# Designing a nanobody against a putative Vibrio quinol monooxygenase

The target is a putative quinol monooxygenase from Vibrio: MSNINIIATLHTSAFSKESVRTAMKTVESLSRLEDGCIKYDLYEISEEFKGLPSTGGDFLVIETWKDQESLDRHAKSEHFLNLVSKFNEEELKITVQIINKLK

The starting nanobody, numbered sequentially along the chain: QVQLVESGGGSVQAGGSLRLSCVASGDTSSIKTFGWFRQAPGKEREGVAALSRSGQITYYADSVKGRFTVSLDNAKNTVYLQMNSLKPEDTALYYCAAGRDLASFGLFEGEFDYWGQGTQVTVSA

Computed backbone of the complex, before any changes:
């Protein structure tokens, strides 16, 4: 059975970044408690190394889910739905990539 | 009931670009997710890209990351797939799909309730 690996990149505005940070700390904690969540780790994309290329975005989540059913339940979870309803698209945009480990 | 009609398919040389369109009609107020899927000859249909109705969340398959962009014009009820840097392996019948809830944000076809007839994209070497 293959796990599902995800990179979620969060784009915020200057005015929403701190609110999104706070909201995402809650989402991280609750997501880690979900059945089928193997990994859900929140990162801030660093600004301190200005000489390095930027990939864009303000926060990044690295996720691993046991299967499709677990990921579908996450998409319906109260904590995820609350996140997306709290912010409009100018305040928070999320790009999700399903990724596979190279052999 | 919702109807989805794709257009914009065609033939292009590798490295080229195409933009697919999908017009949604009928009772579209219940739709929360739009998606694009593709099926190459002899292969299973696979998810390509999806987005929430608000545009807040987008999903991309690893194979199209950085090359394809999904977008929505809510005023026209039209979802687009901009395909750049096309490769021969992108050759497929491309389907538009729509789902009634956020559980359809995955690139898994079983979560989509409505489907278009498909538009052919052919990429020659």
């Amino acid at each position: 059975m293959s796990n599902i690996n995800i990179i979620a990149t969060l784009h915020t505005s200057a005015f929403s970044k701190e609110s999104v940070r706070t909201a995402m700390k809650t989402v991280e904690s609750l997501s880690r408690l979900e059945d089928g969540c193997i990994k859900y780790d929140l990162y801030e994309i660093s600004e301190e190394f200005k000489g390095l290329p930027s990939t864009g975005g303000d926060f990044l989540v690295i996720e691993t889910w046991k299967d499709q059913e677990s990921l579908d339940r996450h998409a319906k979870s109260e904590h995820f739905l609350n996140l997306v309803s709290k912010f409009n698209e100018e305040e928070l945009k999320i790009t999700v990539q399903i990724i596979n480990k190279l052999k | 009931q919702v109807q989805l009609v794709e257009s914009g398919g065609g033939s292009v040389q590798a490295g080229g670009s195409l933009r697919l369109s999908c017009v949604a009609s009928g009772d579209t107020s219940s739709i929360k997710t739009f998606g694009w899927f593709r099926q190459a000859p002899g292969k299973e249909r696979e998810g390509v890209a999806a987005l929430s109705r608000s545009g807040q969340i987008t999903y991309y398959a690893d194979s199209v990351k950085g090359r394809f962009t999904v977008s929505l014009d809510n005023a026209k009820n039209t979802v687009y797939l901009q395909m750049n840097s096309l490769k021969p392996e992108d050759t497929a019948l491309y389907y538009c799909a729509a789902g009634r809830d956020l559980a359809s944000f995955g690139l898994f076809e079983g979560e989509f309730d409505y489907w278009g007839q498909g538009t052919q994209v052919t990429v020659s070497a």

All structures and binding changes here are computational predictions, not experimental observations.

## Mutant 1: F34M, Q56N, T58D, G106A

In the binder's CDR2, Q56 hydrogen-bonds to the backbone of target V84, F87 and L92, while T58 bonds to target T95. Both also pair backbone to backbone with the target strand around I94. F34 (CDR1) and G106 (CDR3) have no steady contacts.

The predicted effect is affinity-reducing, so the starting design stays. D58 gains a salt bridge to target K93, but the shorter N56 trades the V84 bond for one to target N88, and binder Y60 loses its packing against target T95. No single replacement can be blamed.

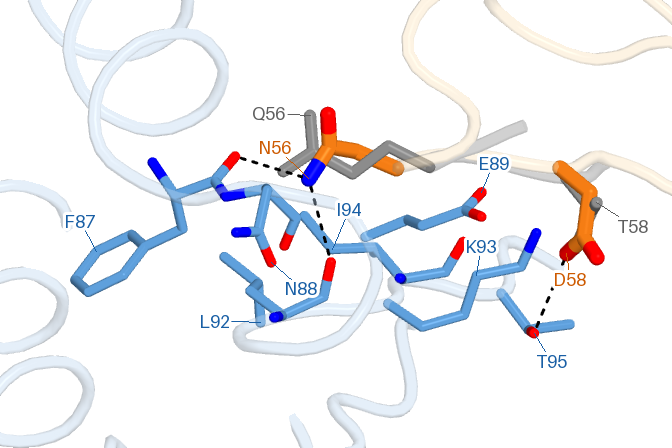
Q56N and T58D near target F87, N88, K93 and T95, with old side chains gray, new ones orange and target residues blue. These views use one predicted model apiece and draw its polar contacts as dashes; the text counts only contacts that most of the models share.

## Mutant 2: S54A, F105V

Binder S54 (CDR2) only grazes target E89, while F105 (CDR3) rests against F80 on a target helix.

This mutant's predicted binding falls far below the starting design's, and it is dropped. No reliable binding arrangement emerges. Valine probably cannot replace the ring against F80, although S54A may contribute.

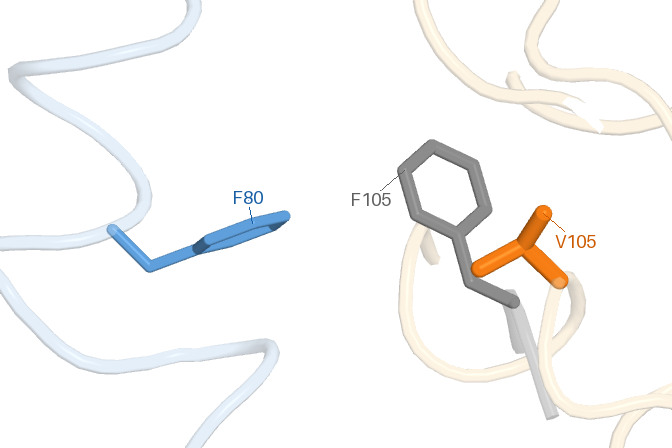
F105V beside target F80.

## Mutant 3: A103G

The methyl group of binder A103, in CDR3, lies against target K76.

Swapped into the starting design, A103G leaves predicted binding about the same and is not kept. Glycine only brushes target D72, A75 and K76, while binder D101 picks up contact with K76. The methyl seems dispensable here.

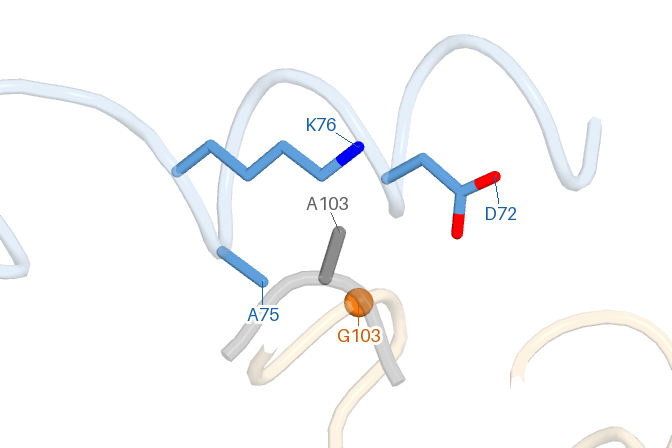
A103G near target D72, A75 and K76.

## Mutant 4: G55R, I57L, T58S, G106Y

Binder G55 hardly reaches target E89, I57 sits against target F80 and I94, and T58 bonds to the target strand. G106 has no steady partner.

Under these replacements, the interface is predicted to become stronger, and all four enter the best design so far. R55 forms a salt bridge with E89, L57 adds target V84 to its contacts, and S58 keeps threonine's hydrogen bonds. Y106 spreads across target I6, L71, A75 and V96. The new charge pair and extra hydrophobic burial plausibly outweigh a few lost contacts, including binder Y60's backbone bond to V96, but their shares are unknown.

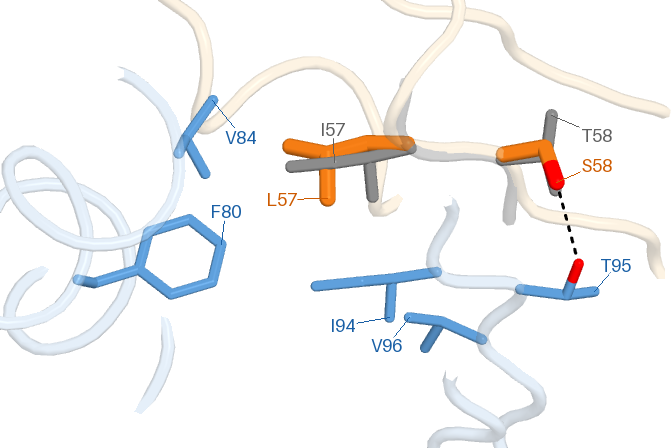
I57L and T58S near target F80, V84, I94, T95 and V96.

## Mutant 5: R55H, L57V, F105Y, F108L

Binder R55 pairs with target E89, and L57 nestles against target F80, V84 and I94. In CDR3, F105 touches target F80 and V96, and F108 touches target Q68 and L71.

The prediction is strongly affinity-reducing, and Mutant 4 stays ahead. The model finds no convincing complex. Histidine is mostly uncharged, valine and leucine shrink two hydrophobic contacts, and tyrosine brings a hydroxyl to a nonpolar patch. Any of these could matter.

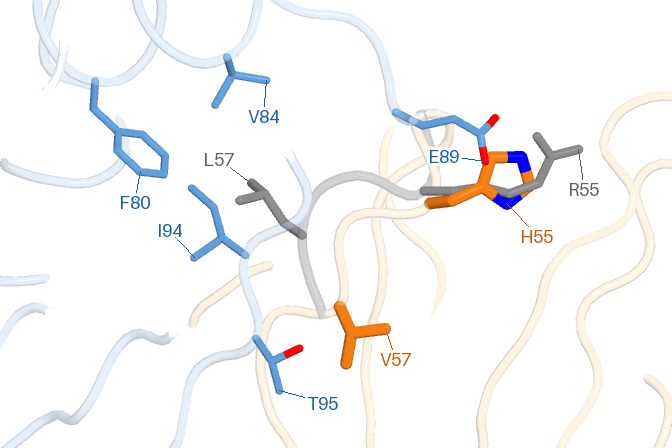
R55H and L57V laid onto the earlier design's pose, near target F80, V84, E89 and I94.

## Mutant 6: R55G, S58L

Binder R55 supplies the salt bridge to target E89, and S58 hydrogen-bonds to target T95.

This mutant is predicted to underperform the best design so far and is set aside. L58 keeps the backbone pairing and leans on target K93, but has no hydroxyl for T95. G55 offers E89 no charge. Losing these polar interactions is the likely cost.

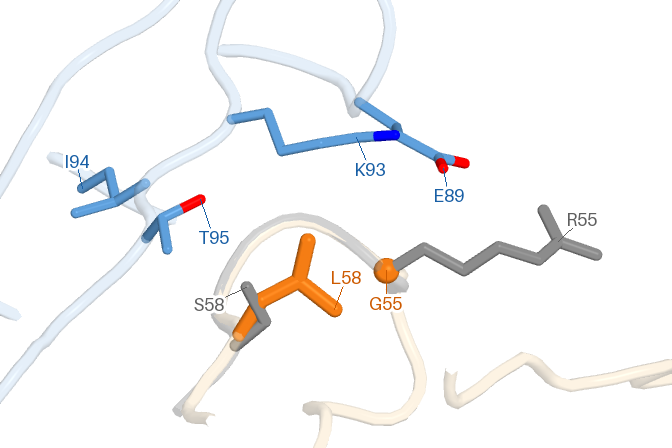
S58L and R55G near target E89, K93 and T95.

## Mutant 7: R55K, Y59R, Y106L, F108W

Binder R55 pairs with target E89, and Y59 (CDR2) lies along target V96, Q97 and I98. Y106 covers target I6, L71, A75 and V96, while F108 meets target Q68 and L71.

Swapped into the best design so far, this set impairs predicted binding and is not kept. K55 preserves the salt bridge, but R59 retains only I98, L106 retains only L71, and W108 makes no lasting contact. Thinner packing looks more responsible than the lysine.

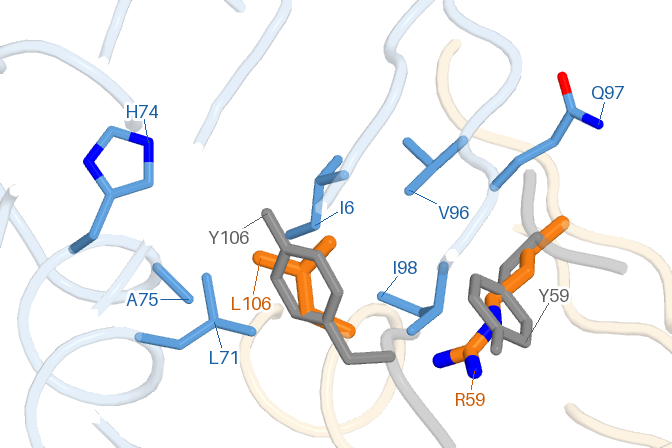
Y106L and Y59R near target I6, L71, A75, V96 and I98.

## Mutant 8: S54A, S58G, F105Y, F108L

Binder S54 skims target E89, and S58 bonds to the target strand. F105 contacts target F80 and V96, and F108 contacts target Q68 and L71.

With these replacements, the interface is expected to become much weaker, so none is adopted. No dependable pose is found. The F105Y and F108L pair is shared with Mutant 5, which makes it a suspect, though glycine could also loosen the strand pairing.

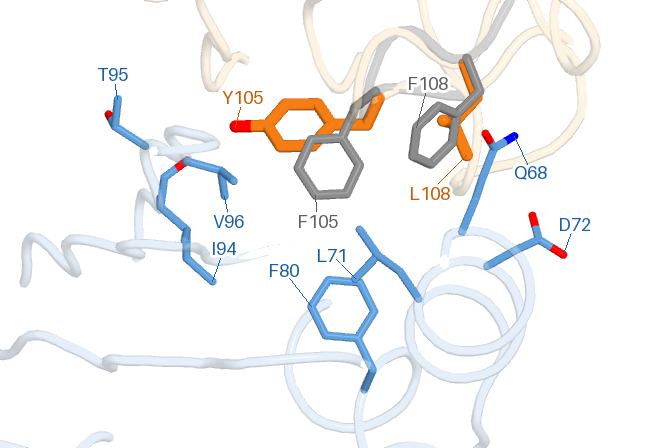
F108L and F105Y laid onto the earlier design's pose, near target Q68, L71, F80 and V96.

## Mutant 9: F108G

The ring of binder F108 sits against Q68 and L71 on a target helix.

The computed effect is affinity-reducing, so F108 stays. Glycine barely reaches Q68, and binder F105 also loses contact with target F80. This single replacement suggests that F108 both buries target surface and helps position the rest of CDR3.

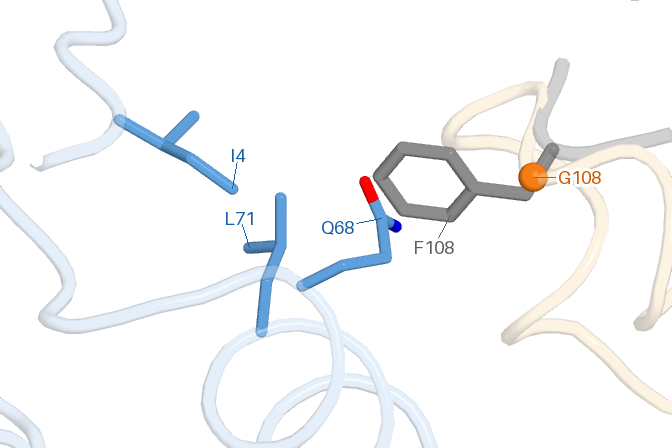
F108G near target I4, Q68 and L71.

## Mutant 10: Y59S

Binder Y59 stretches over target V96, Q97 and I98.

The Y59S mutant is predicted to outperform the best design so far and takes its place. Serine touches only V96, but the neighboring framework gains: binder Y60 recovers its backbone bond to V96 and its packing on target T95, and binder D62 hydrogen-bonds to Q97. The smaller side chain probably lets this stretch settle more comfortably against the target strand.

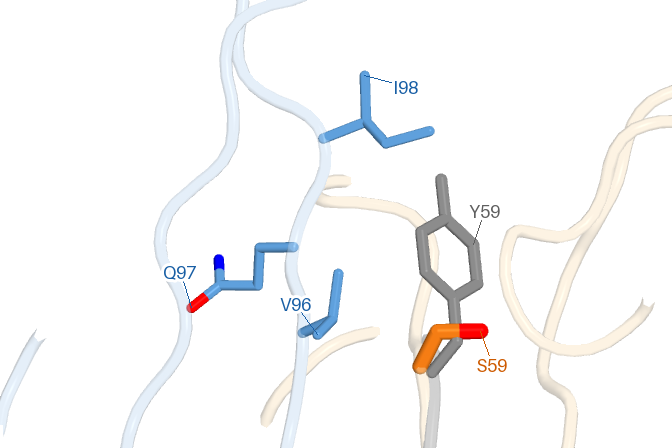
Y59S beside target V96, Q97 and I98.

## Mutant 11: L107G, E111S

Both positions are in the binder's CDR3. L107 has no steady target contact at this stage, and E111 lies near target D72, another negative charge.

Added to the best design so far, the pair boosts predicted binding and is carried forward. Neither new residue makes a lasting contact, and a salt bridge from binder D101 to target K76 disappears. Relief of repulsion with D72 is a reasonable explanation, but glycine may also ease the loop's shape.

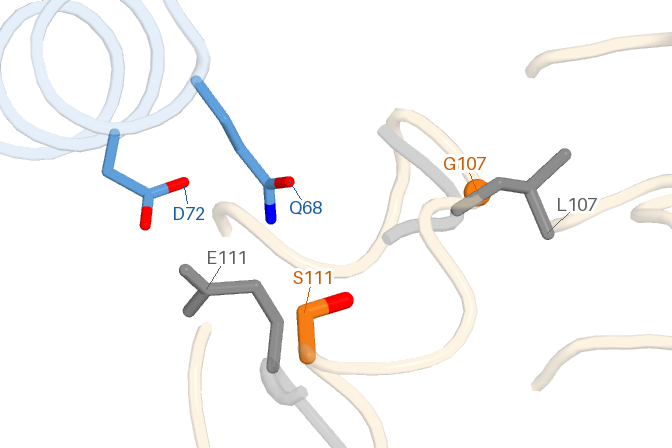
E111S and L107G near target Q68 and D72.

## Mutant 12: L57F, S59Y

Binder L57 fits against target F80, V84 and I94, and S59 touches target V96.

Under this pair, the modelled interface becomes much weaker, and Mutant 11 stays ahead. F57 keeps the same partners and Y59 adds target I98, but binder Q56 loses its bond to the V84 backbone. The contacts hardly explain so large a drop. Reversing Y59S probably costs something, and phenylalanine may crowd its site.

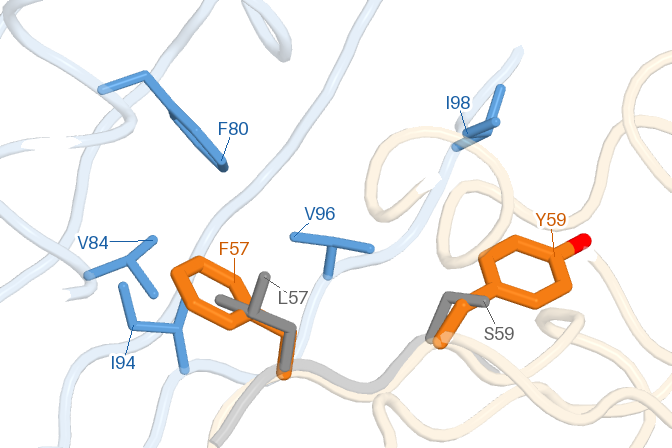
L57F and S59Y near target F80, V84, I94, V96 and I98.

## Mutant 13: L57A

Binder L57 bridges target F80 and V84 on the helix and I94 on the strand.

The replacement is predicted to be affinity-reducing, so leucine stays. Alanine only grazes I94, presumably leaving this hydrophobic site underfilled. The return of the salt bridge between binder D101 and target K76 does not compensate.

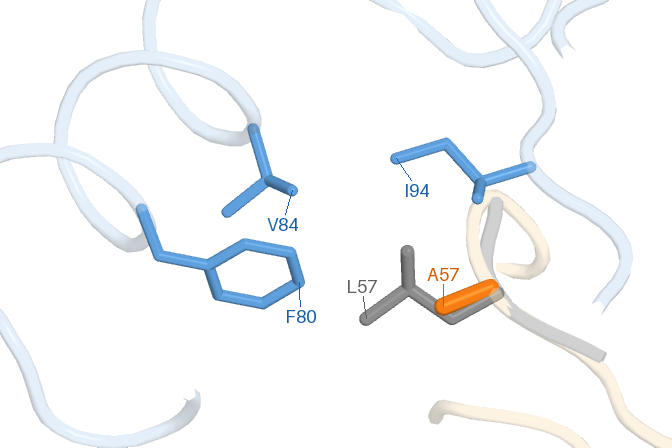
L57A near target F80, V84 and I94.

## Mutant 14: L102W, F108T

Binder L102 (CDR3) lightly touches target F80 and L81. F108 now contacts target I4, Q68, L71 and I98.

This mutant's computed binding falls well short of the best design so far, and it is discarded. W102 finds no steady partner, and T108 only brushes Q68. Losing the ring's packing fits the F108G result, although tryptophan may add its own penalty.

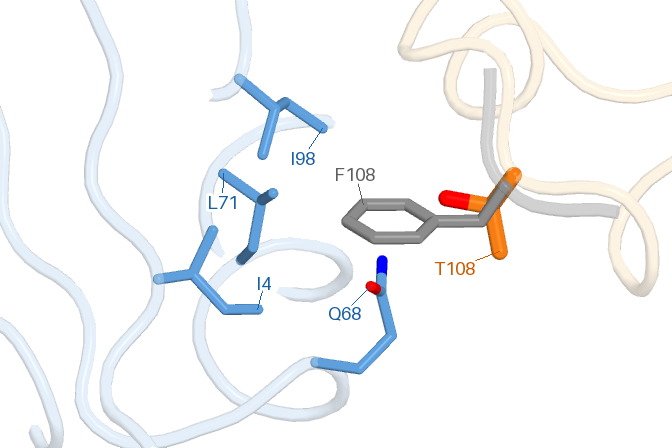
F108T near target I4, Q68, L71 and I98.

## Mutant 15: L57R, S59G, L102I, A103L

Binder L57 occupies the site formed by target F80, V84 and I94, and S59 touches target V96. L102 skims target F80 and L81, while A103 now rests on target D72.

Swapped into the best design so far, these replacements severely impair predicted binding and are dropped. The model cannot place the binder with confidence. A charged arginine in the hydrophobic site is the obvious suspect, but it is not tested alone.

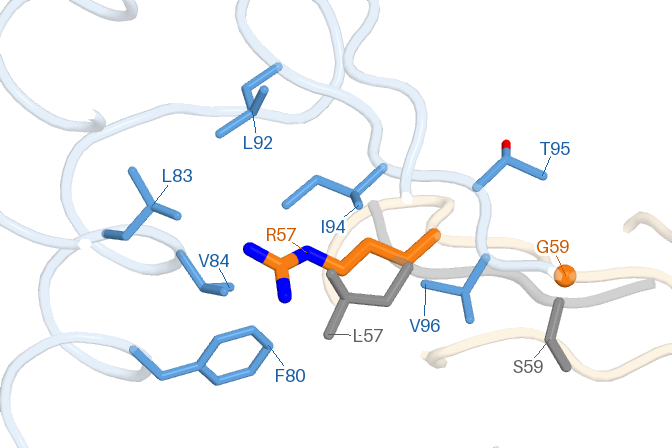
L57R and S59G laid onto the earlier design's pose, near target F80, V84, I94 and V96.

## Mutant 16: S54L, S59Q, F105L, F108L

Binder S54 is at the edge of target E89, and S59 meets target V96. F105 covers target F80 and V96, while F108 covers target I4, Q68, L71 and I98.

With this set, the interface is predicted to become far weaker, and nothing is kept. No trustworthy pose emerges. Leucine is hydrophobic but may not reproduce the broad, flat faces of the two rings, and the larger CDR2 residues could also interfere.

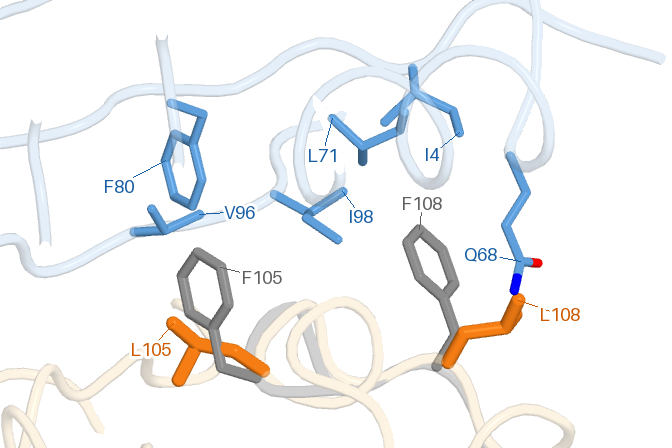
F108L and F105L laid onto the earlier design's pose, near target I4, L71, F80, V96 and I98.

## Mutant 17: R55G, S58D, S59Y, A103G

Binder R55 pairs with target E89, and S58 bonds to target T95. S59 and A103 touch target V96 and D72, respectively.

The expected effect is affinity-reducing, so the set is not adopted. D58 forms a salt bridge with target K93, and G55 bonds to K93 through its backbone. However, the E89 salt bridge is gone, and with Y59 back, binder Y60 loses its packing on T95. As in Mutant 1, reaching K93 apparently does not offset the accompanying changes.

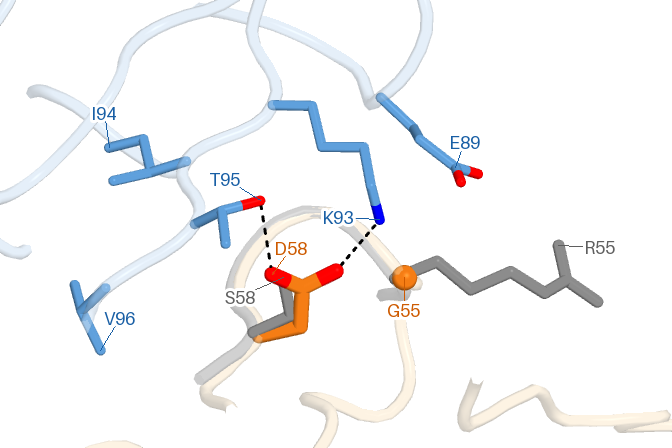
S58D and R55G near target E89, K93 and T95.

## Mutant 18: L57Q

Binder L57 lies among the nonpolar side chains of target F80, V84 and I94.

The L57Q mutant is predicted to bind far less well than the best design so far, and leucine is retained. No credible complex is found. Glutamine is similar in size, so the likely problem is burying its polar amide, which appears costlier than the gap left by alanine.

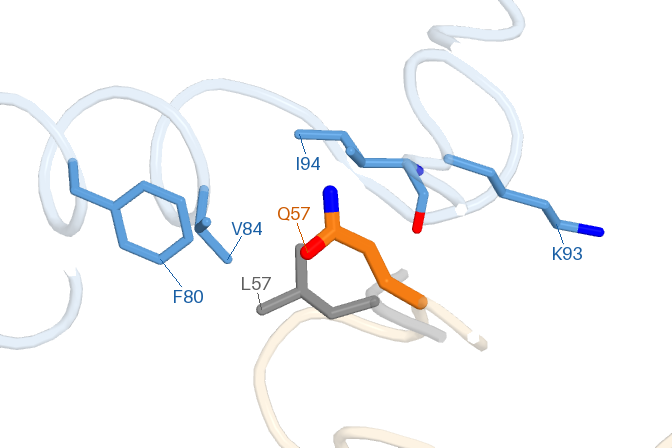
L57Q laid onto the earlier design's pose, near target F80, V84 and I94.

## What the predictions favor

The best design overall is Mutant 11, which carries G55R, I57L, T58S, Y59S, G106Y, L107G and E111S. It has a confidently modelled interface and is predicted to bind far better than the start.

Its sequence is: QVQLVESGGGSVQAGGSLRLSCVASGDTSSIKTFGWFRQAPGKEREGVAALSRSRQLSSYADSVKGRFTVSLDNAKNTVYLQMNSLKPEDTALYYCAAGRDLASFYGFEGSFDYWGQGTQVTVSA

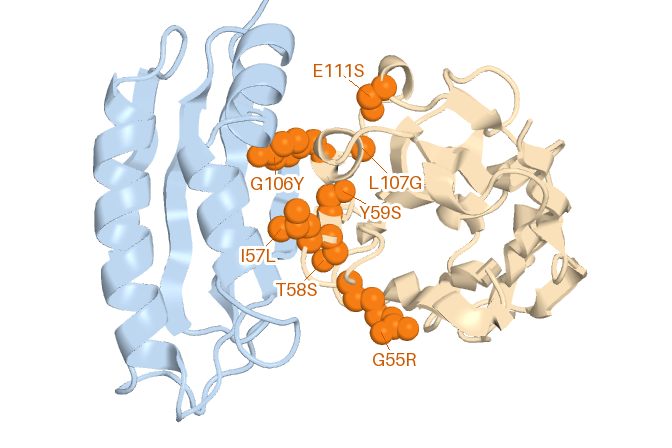
The final complex, with the target pale blue, the binder pale orange and side chains that differ from the start as orange spheres.

The predictions favor a binder that pairs its backbone with the target strand at I94 and V96, here through binder Q56, S58 and Y60. Serine suits position 58, where it bonds to target T95, and beats tyrosine at 59. Q56 also reaches the backbone of target V84 and F87, while framework D62 and K65 bond to target Q97.

Beside that strand, the target's F80, V84 and I94 favor a medium-sized hydrophobic residue at binder position 57, with leucine the best supported. In CDR3, the predictions favor aromatic rings: F105 against target F80 and V96, Y106 against target I6, L71 and V96, and F108 against target I4, Q68, L71 and I98. F108 has direct support from a single replacement, while the evidence for the other two comes from combined changes.

At the edges, the favored designs place a positive charge at binder 55 for target E89 and a neutral residue at 111 near target D72, though neither is tested alone. The things to avoid are a polar or tiny side chain at 57, loss of the CDR3 rings, and bulk at 59 that adds contacts of its own at its neighbors' expense.